# Designing a minibinder against shikimate kinase

A threonine on one of the target's helices sits in the middle of this binding site, offering both its side chain and its backbone for hydrogen bonds. The target is shikimate kinase from Chloroflexota, possibly one domain of the full protein, and the binder has 64 residues.

Target sequence: MSLPSIVLIGPSKAGKTTLARALGEATGWPWLDLDKLRWDYYAEIGYDPALADAHRRHGGIVELAQYWRPFDVYGVERVLHDYPTGHVIAFGAGHSYYDAPGLFRRARKALAPFPHVILLLPSPDIVVSAAELERRLRESEPDMEEISIRGIMAMNRTFLTHPSNARLAKRTVYTLGKSIDELVTELLYGRK

Starting design: EYEPITQDDIDMLAYIYKQAFGGDSDDDDDDNEFRILHFLNTLDYLEKRLGKENARKALKLAIK

A model of the two together, with the target as the first chain:
């Protein structure tokens, strides 16, 4: 296993997990979901689930995400160190967003040796992207309370308008109107 | 056709404006590029949704 791992970044509901699974099937590579894997890494530096829950109860998903940022960048550093080759790694939406310059520089440094850091967005039109991500969220979570949807969509608008994702990405792929098979073909057999 | 201004639009813009230009701007001008770009991209997003006139109104309300 000598080829660099493929990293997928982007906002919530951009299709990172689905595409990572499909790329893993097409390449024969294991794929990783950092949203599931991160907790062991976070524990290494003192992540406190009770404090996280207090933040969520007090200020919702937005405040919880702020508590996560230092842990998120550590998780990025650790997963890329542990799986530098032969894997497809789906980042969580917060793993590619850093407003604090020091945290952003750590993420950029960790991603620098990876030639395949792919940002997934629905559309080059940010208004179309925001609307499509909301539609996907509402379809996949029909029982979610409106306050929770608004919180997630507020974070997604931040992920779309903030430069972090664009500056970390080495390639952007637009997904609206494309099947998973088309996306896999584009990524594996299209031009670099 | 443009959408009406919402309170969420005003609140978003107020927060992002404060991050870019508020409070402790004396210390990190070289490192503040992302917050300024975030603000400018948010204005562009609002102009596309609300039209230029209403985006300007939202900004005035946000920076009260």
């Amino acid at each position: 296993m000598s080829l660099p791992s493929i990293v997928l970044i982007g906002p919530s509901k951009a299709g990172k997990t689905t595409l990572a699974r499909a790329l893993g099937e097409a390449t024969g590579w294991p794929w990783l979901d950092l949203d599931k894997l991160r907790w062991d890494y976070y524990a290494e530096i003192g992540y406190d689930p009770a404090l996280a829950d207090a933040h969520r109860r007090h200020g919702g998903i937005v405040e919880l995400a702020q508590y996560w940022r230092p842990f998120d960048v550590y998780g990025v550093e650790r997963v890329l160190h542990d799986y530098p080759t032969g894997h497809v790694i789906a980042f969580g939406a917060g793993h590619s967003y850093y407003d604090a310059p020091g945290l952003f520089r750590r993420a950029r440094k960790a991603l620098a040796p990876f030639p395949h850091v792919i940002l997934l967005l629905p559309s080059p039109d940010i208004v179309v992207s925001a609307a499509e991500l909301e539609r996907r969220l509402r379809e996949s979570e029909p029982d979610m309370e409106e306050i929770s949807i608004r919180g997630i969509m507020a974070m997604n608008r931040t992920f779309l308008t903030h430069p972090s994702n664009a500056r970390l990405a080495k390639r952007t792929v637009y997904t609206l109107g494309k099947s998973i098979d088309e996306l896999v073909t584009e990524l594996l057999y299209g031009r670099k | 056709e443009y959408e009406p201004i919402t309170q969420d639009d005003i609140d978003m813009l107020a927060y992002i404006y404060k991050q870019a230009f508020g409070g402790d701007s004396d210390d990190d001008d070289d490192d503040n590029e992302f917050r300024i770009l975030h603000f400018l991209n948010t204005l562009d997003y609002l102009e596309k949704r609300l039209g230029k006139e209403n985006a300007r109104k939202a900004l005035k309300l946000a920076i009260k």

All structures and binding effects here are computed estimates, and none has been tested by experiment.

The threonine is the target's Thr161, and the binder's second helix meets it with His38 and Asn41. To one side, the binder's Phe34 lies against the target's Phe104 and Pro163. To the other, the binder's Tyr45 covers the target's Ile126 and Val127. Throughout, residues numbered below 50 are the binder's and higher numbers are the target's. Each design is made from the running best and compared with it.

## 1. T42L

The T42L mutant is predicted to have reduced affinity. The binder's Thr42, on the second helix, only grazes the target's Thr161, and the larger, more hydrophobic leucine does no more. The contacts do not explain the loss, and the starting design remains the running best.

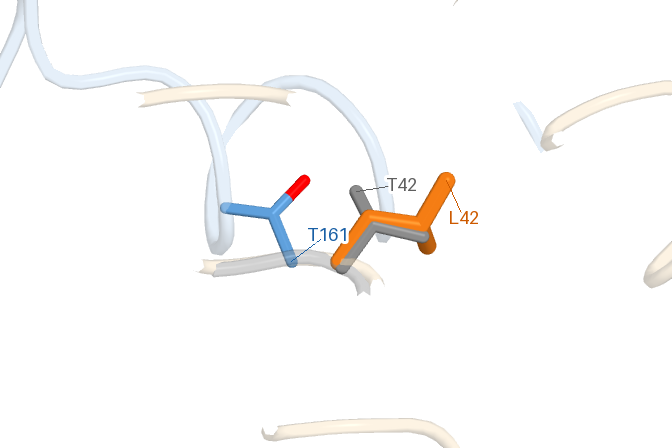
T42L beside the target's Thr161, with the old side chain in gray, the new one in orange and target residues in blue. In every panel, a dashed line is a polar contact in that particular model; the discussion ignores those that don't recur across predictions.

## 2. D26E/T42A/D44S

The bottom line on D26E/T42A/D44S is improved predicted binding. Ala42 now rests against the target's Thr161, perhaps because a small side chain lets the helix settle closer. Loop position 26 and helix position 44 have no lasting target contact before or after, while the binder's Asp8 gains a salt bridge to Arg150. No single replacement can take the credit, and all three enter the running best.

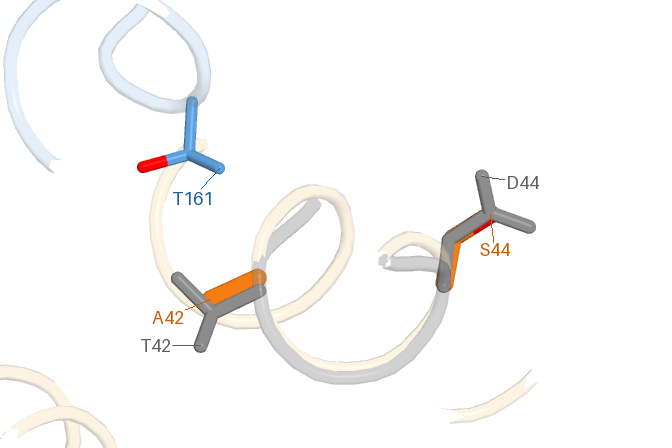
T42A and D44S, with the target's Thr161.

## 3. H38D/Y45L/K48G

H38D/Y45L/K48G leaves a far weaker predicted binder, with no reliable placement on the target. Previously, His38 hydrogen-bonded to Thr161, Tyr45 covered the patch around Ile126, and Lys48 touched Val127. Every replacement shortens a contacting side chain, and glycine also tends to destabilize helices, so there are several possible causes. None is kept.

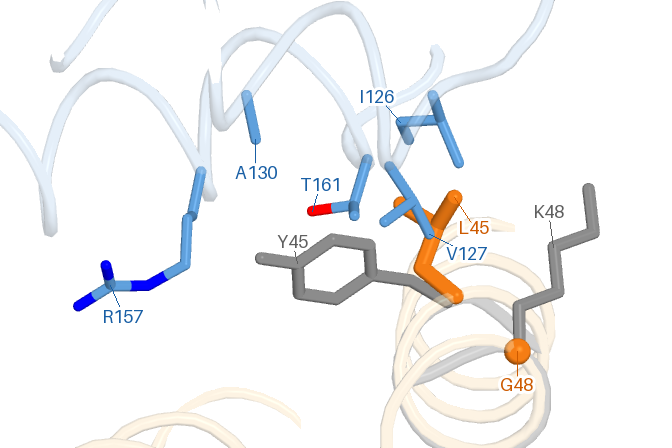
Y45L and K48G laid onto the earlier design's pose, near the target's Ile126, Val127, Ala130, Arg157 and Thr161.

## 4. D27P/D30E/F34Y

Applied to the running best, D27P/D30E/F34Y strongly disfavors binding in the model. Glu30 reaches a new salt bridge with the target's Arg108, and loop position 27 still has no stable contact. Tyr34 keeps phenylalanine's contacts with Phe104, Pro163 and Arg167 but loses His162 and Ser164. Its hydroxyl may fit poorly, or proline may constrain the loop. The design is set aside.

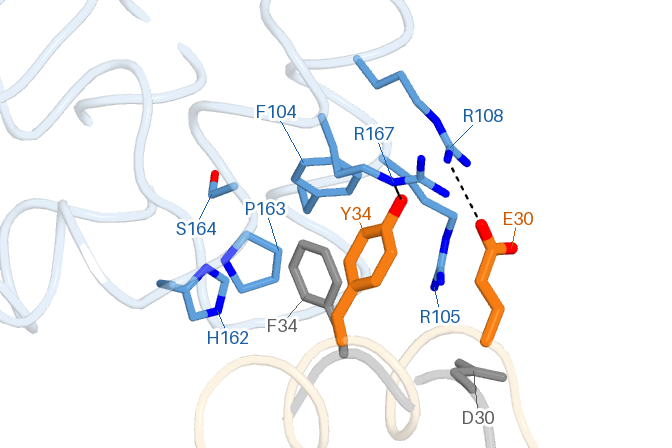
F34Y and D30E, near the target's Phe104, Arg108, Pro163 and Arg167.

## 5. M12L/F34M/K48E

The M12L/F34M/K48E variant is expected to bind about equally well. On the first helix, Leu12 trades methionine's contact with Arg157 for a faint one with Thr158. Met34 stays against Phe104, His162 and Pro163. Glu48 still touches Val127 but brings negative charge close to the target's Asp125. A neutral result can hide opposing effects; the running best is unchanged.

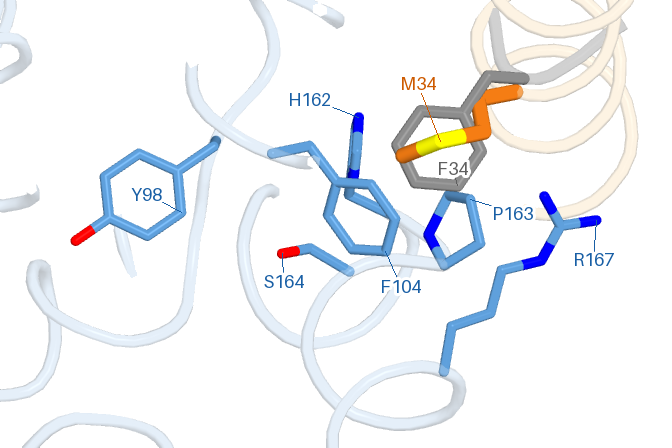
F34M among the target's Phe104, His162, Pro163, Ser164 and Arg167.

## 6. F34M

F34M alone is classed as affinity-enhancing in the prediction. Methionine retains Phe104, Pro163 and Arg167 while giving up His162 and Ser164, and the binder's Arg35 gains contact with Pro101. A flexible nonpolar chain may fit this spot better than a rigid ring, even with fewer neighbors. Met34 is carried forward, and its benefit suggests that M12L and K48E together offset it in design 5.

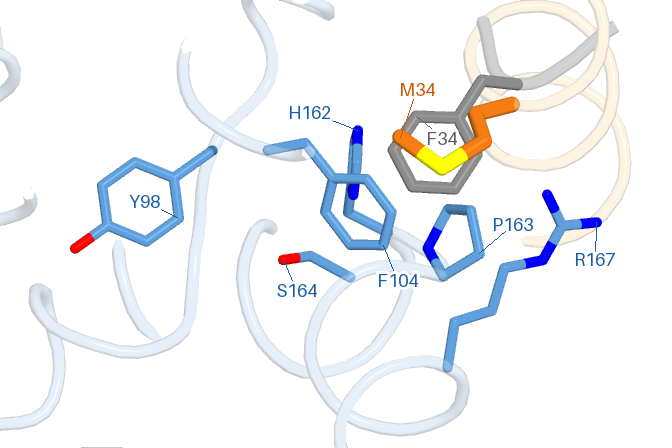
F34M, with the target's Phe104, Pro163 and Arg167 among the surrounding residues.

## 7. D31T/R35W/L37M

For D31T/R35W/L37M, the bottom line is much poorer predicted binding. Thr31 keeps contact with Pro101 but cannot preserve aspartate's salt bridge to Arg105, which the binder's Asp28 now takes up. Trp35 leaves Pro101 and only brushes Asp99. Met37 swaps leucine's firm contact with Pro163 for glancing ones, and Tyr45 loses Ala130. The larger side chains seem to fit more loosely, and the design is dropped.

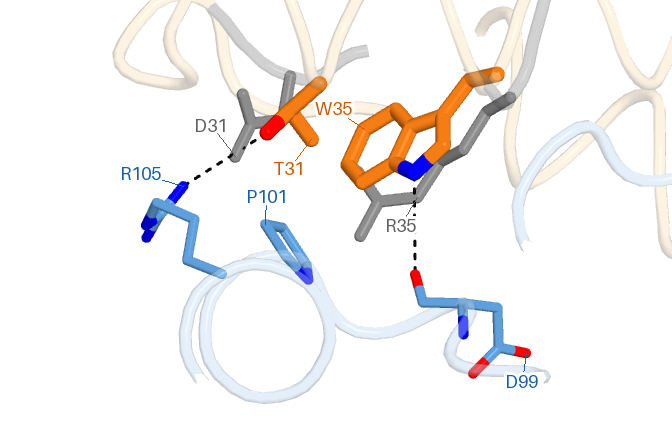
D31T and R35W, near the target's Asp99, Pro101 and Arg105.

## 8. H38L/N41L/R49W

H38L/N41L/R49W makes the binder far weaker in the prediction, and no dependable complex emerges. His38 and Asn41 both hydrogen-bonded to the target's Thr161, which leucine side chains cannot do, and tryptophan replaces an arginine that touched Val127. The lost hydrogen bonds are a plausible cause, though not an isolated one. The running best stands.

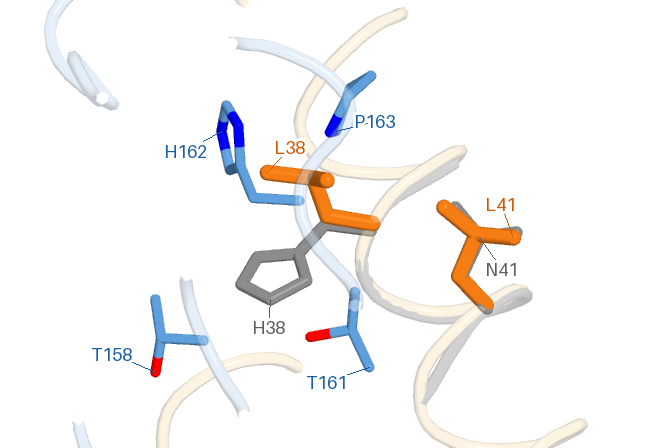
H38L and N41L laid onto the earlier design's pose, beside the target's Thr158, Thr161, His162 and Pro163.

## 9. Y45L

Applied by itself, Y45L is computed to disfavor binding. Leucine still meets Ile126, Val127, Arg157 and Thr161 but no longer reaches Ala130. The binder's Arg49 also shifts from Val127 to the like-charged Arg157. This patch appears to suit tyrosine's long, broad ring, so Tyr45 stays. The loss is milder than in design 3, suggesting that the other replacements contributed there.

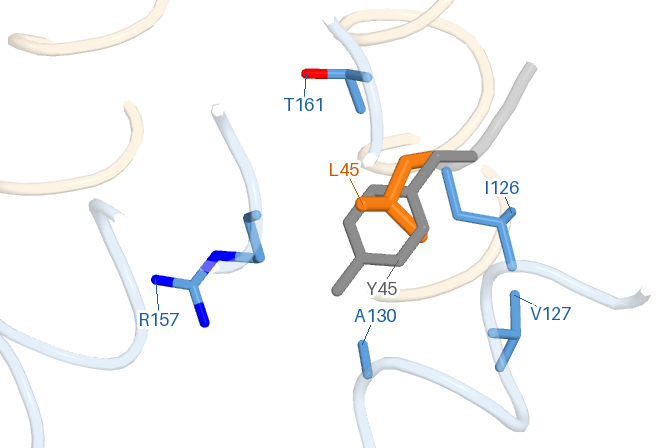
Y45L against the target's Ile126, Val127, Ala130, Arg157 and Thr161.

## 10. E33D/N41Y/K48M

The E33D/N41Y/K48M variant is predicted to bind far worse and cannot be positioned with confidence. It shortens the glutamate that paired with Arg167 and replaces the lysine beside Val127. It also puts a bulky ring where Asn41 bonded to the backbone of Thr161. Crowding there is one possible explanation, and none of these replacements is retained.

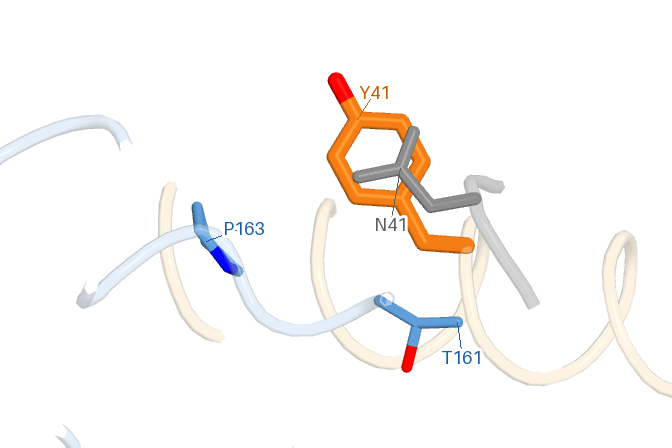
N41Y, near the target's Thr161 and Pro163.

## 11. H38Y

The H38Y mutant is strongly affinity-reducing in the model. Tyrosine still touches Thr161 and His162 and adds Pro163, but the hydrogen bond to Thr161 disappears. Although Asp28 gains Arg105, the Asp8–Arg150, Arg35–Pro101 and Tyr45–Ala130 contacts are lost. Histidine's compact ring probably sets a polar atom where the threonine can use it, which tyrosine's distant hydroxyl does not. His38 stays.

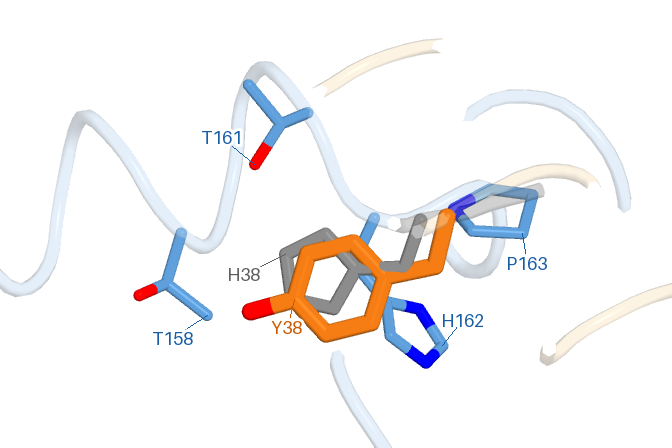
H38Y beside the target's Thr158, Thr161, His162 and Pro163.

## 12. E33D/L37M/H38I

The verdict on E33D/L37M/H38I is far poorer predicted binding, without a trustworthy bound arrangement. The original side chains supplied the salt bridge to Arg167, contact with Pro163 and a hydrogen bond to Thr161. Isoleucine cannot form that bond, which fits design 11, but the other replacements may also matter. This design is discarded.

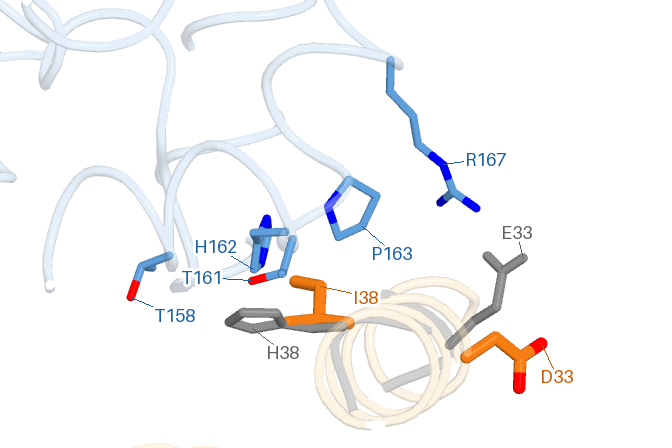
H38I and E33D laid onto the earlier design's pose, near the target's Thr161, His162, Pro163 and Arg167.

## 13. D29Y/N41S/A42D

D29Y/N41S/A42D leaves the binder much weaker by prediction, and its position is again unresolved. Asp29 had no persistent target contact, Asn41 bonded to the backbone of Thr161, and Ala42 lay lightly against that same residue. Serine shortens the polar side chain, while aspartate adds a charge that may be costly to bury. The running best is unchanged.

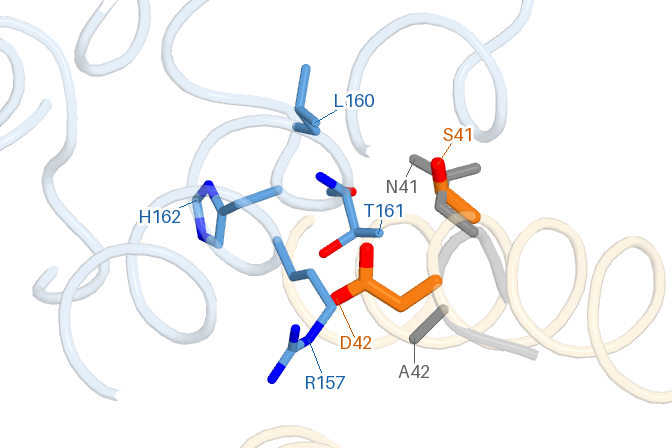
N41S and A42D laid onto the earlier design's pose, near the target's Arg157, Leu160, Thr161 and His162.

## 14. E26D/M34F/N41S

Applied to the running best, E26D/M34F/N41S is expected to disfavor binding. Position 26 remains out of contact. Phe34 regains His162 and Ser164, and Arg35 exchanges Pro101 for a salt bridge with Asp99. Ser41 preserves the bond to Thr161's backbone, so serine alone probably does not explain design 13. Undoing the favorable F34M could account for this loss, and the design is not kept.

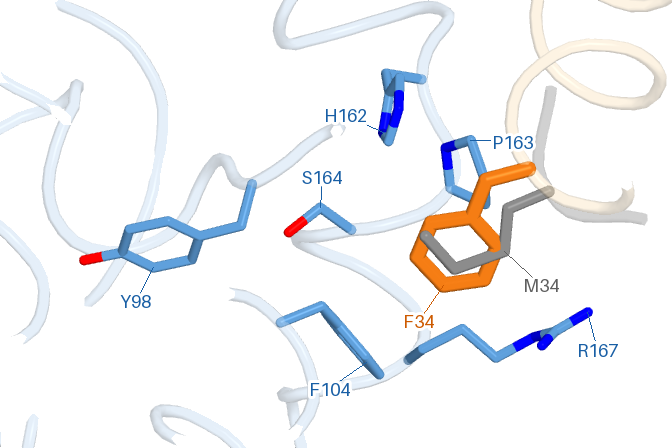
M34F among the target's Phe104, His162, Pro163, Ser164 and Arg167.

## 15. M34Y

The M34Y variant binds far worse in the model. Tyrosine keeps methionine's partners, adds His162 and hydrogen-bonds to the backbone of Tyr98, but the binder's Glu33 loses its salt bridge to Arg167. Accommodating the ring and hydroxyl may disturb the surrounding fit, consistent with design 4. A new hydrogen bond does not guarantee a net gain, and Met34 remains.

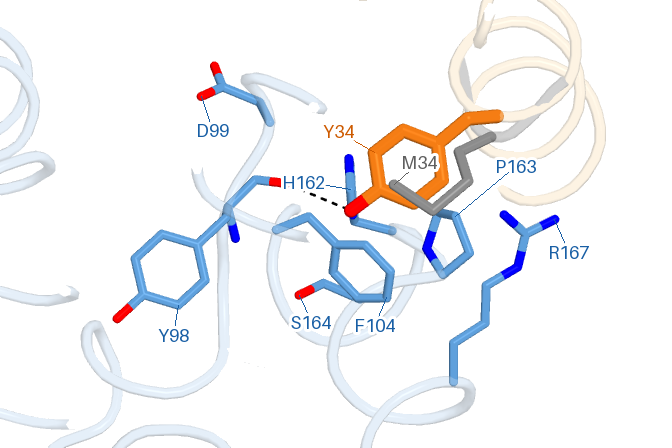
M34Y, near the target's Tyr98, Phe104, His162, Pro163 and Arg167.

## 16. D27F/D30E/R49K

The D27F/D30E/R49K mutant is predicted to enhance affinity. In the binder's loop, Asp27 only skimmed Pro101, whereas Phe27 lies against Ala100 and Pro101, a nonpolar surface suited to a ring. The longer Glu30 reaches Phe104 and pairs with Arg108, and Asp28 pairs with Arg105. Lys49 keeps only faint contact with Val127, Lys48 leaves it, and Asp31 and Arg35 leave Pro101.

The new contacts seem to outweigh those lost, though the credit cannot be divided. All three replacements join the running best.

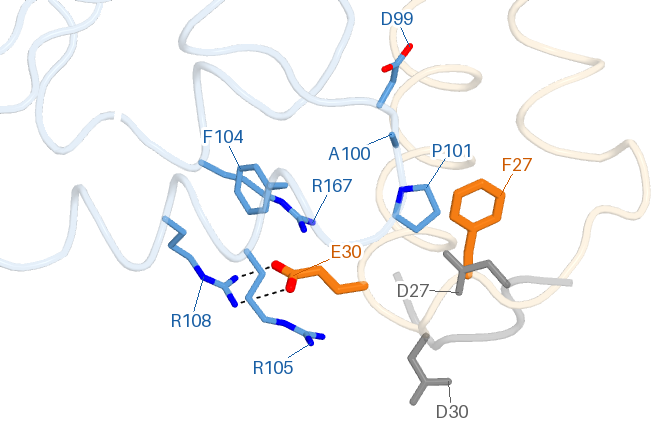
D27F and D30E, near the target's Ala100, Pro101, Phe104, Arg105 and Arg108.

## 17. Q19R

The bottom line on Q19R is that predicted binding is essentially unaffected. Gln19, on the first helix, had no regular partner, while arginine reaches the target's Asp99 and forms a salt bridge. Such a pair may barely repay the cost of displacing water from both charges. The replacement is not adopted.

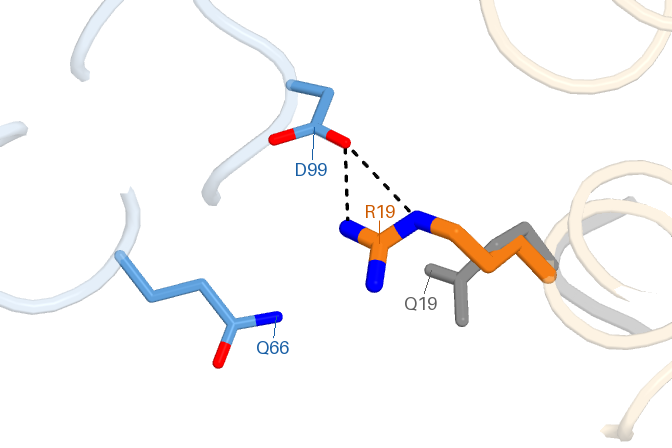
Q19R, near the target's Gln66 and Asp99.

## 18. D31M

D31M leaves an about equally good binder in the prediction. Aspartate's hydrogen bond to the backbone of Gly102 gives way to methionine's contacts with Asp99, Ala100 and Pro101. Arg35 gains a salt bridge to Asp99, while Tyr45 loses Ala130. These changes appear to balance, and Asp31 is retained.

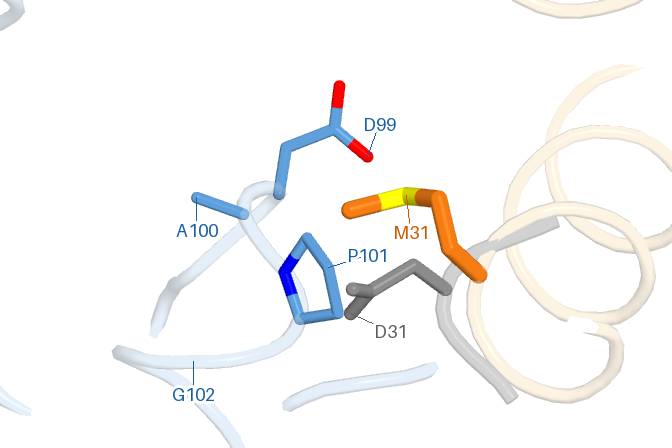
D31M beside the target's Asp99, Ala100, Pro101 and Gly102.

## What this target wants from a binder

Design 16 is the best overall. It carries D26E/D27F/D30E/F34M/T42A/D44S/R49K, has a confidently modeled interface and is predicted to bind far better than the starting design.

Final sequence: EYEPITQDDIDMLAYIYKQAFGGDSEFDDEDNEMRILHFLNALSYLEKKLGKENARKALKLAIK

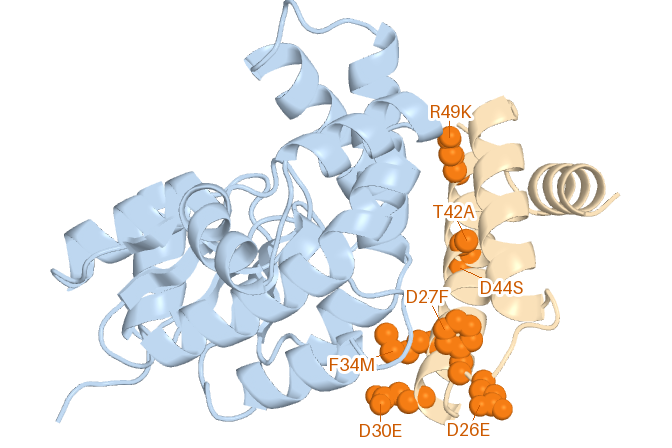
The final complex, with the target in pale blue, the binder in pale orange and side chains that differ from the start as orange spheres.

At the center, the predictions favor compact hydrogen-bonding side chains facing the target's Thr161: histidine at binder position 38 and asparagine at 41, where serine can also make the bond. Every design that replaces His38 fares far worse. Position 42 appears to suit a small, uncharged residue such as alanine.

On either side, they favor nonpolar surfaces of the right shape. Methionine at 34 beats phenylalanine and especially tyrosine against Phe104 and Pro163, with Leu37 alongside. Tyrosine at 45 beats leucine across Ile126, Val127 and Ala130. Phe27 covers Ala100 and Pro101, although its contribution is not isolated.

Around the edge, the best model pairs binder acids with target arginines: Asp8 with Arg150, Asp28 with Arg105, Glu30 with Arg108 and Glu33 with Arg167. Extra contacts with the Asp99 loop from positions 19 or 31 bring no clear predicted gain. Above all, the predictions argue against giving up the hydrogen bonds to Thr161, adding bulk beside it, placing tyrosine at 34 or shortening Tyr45.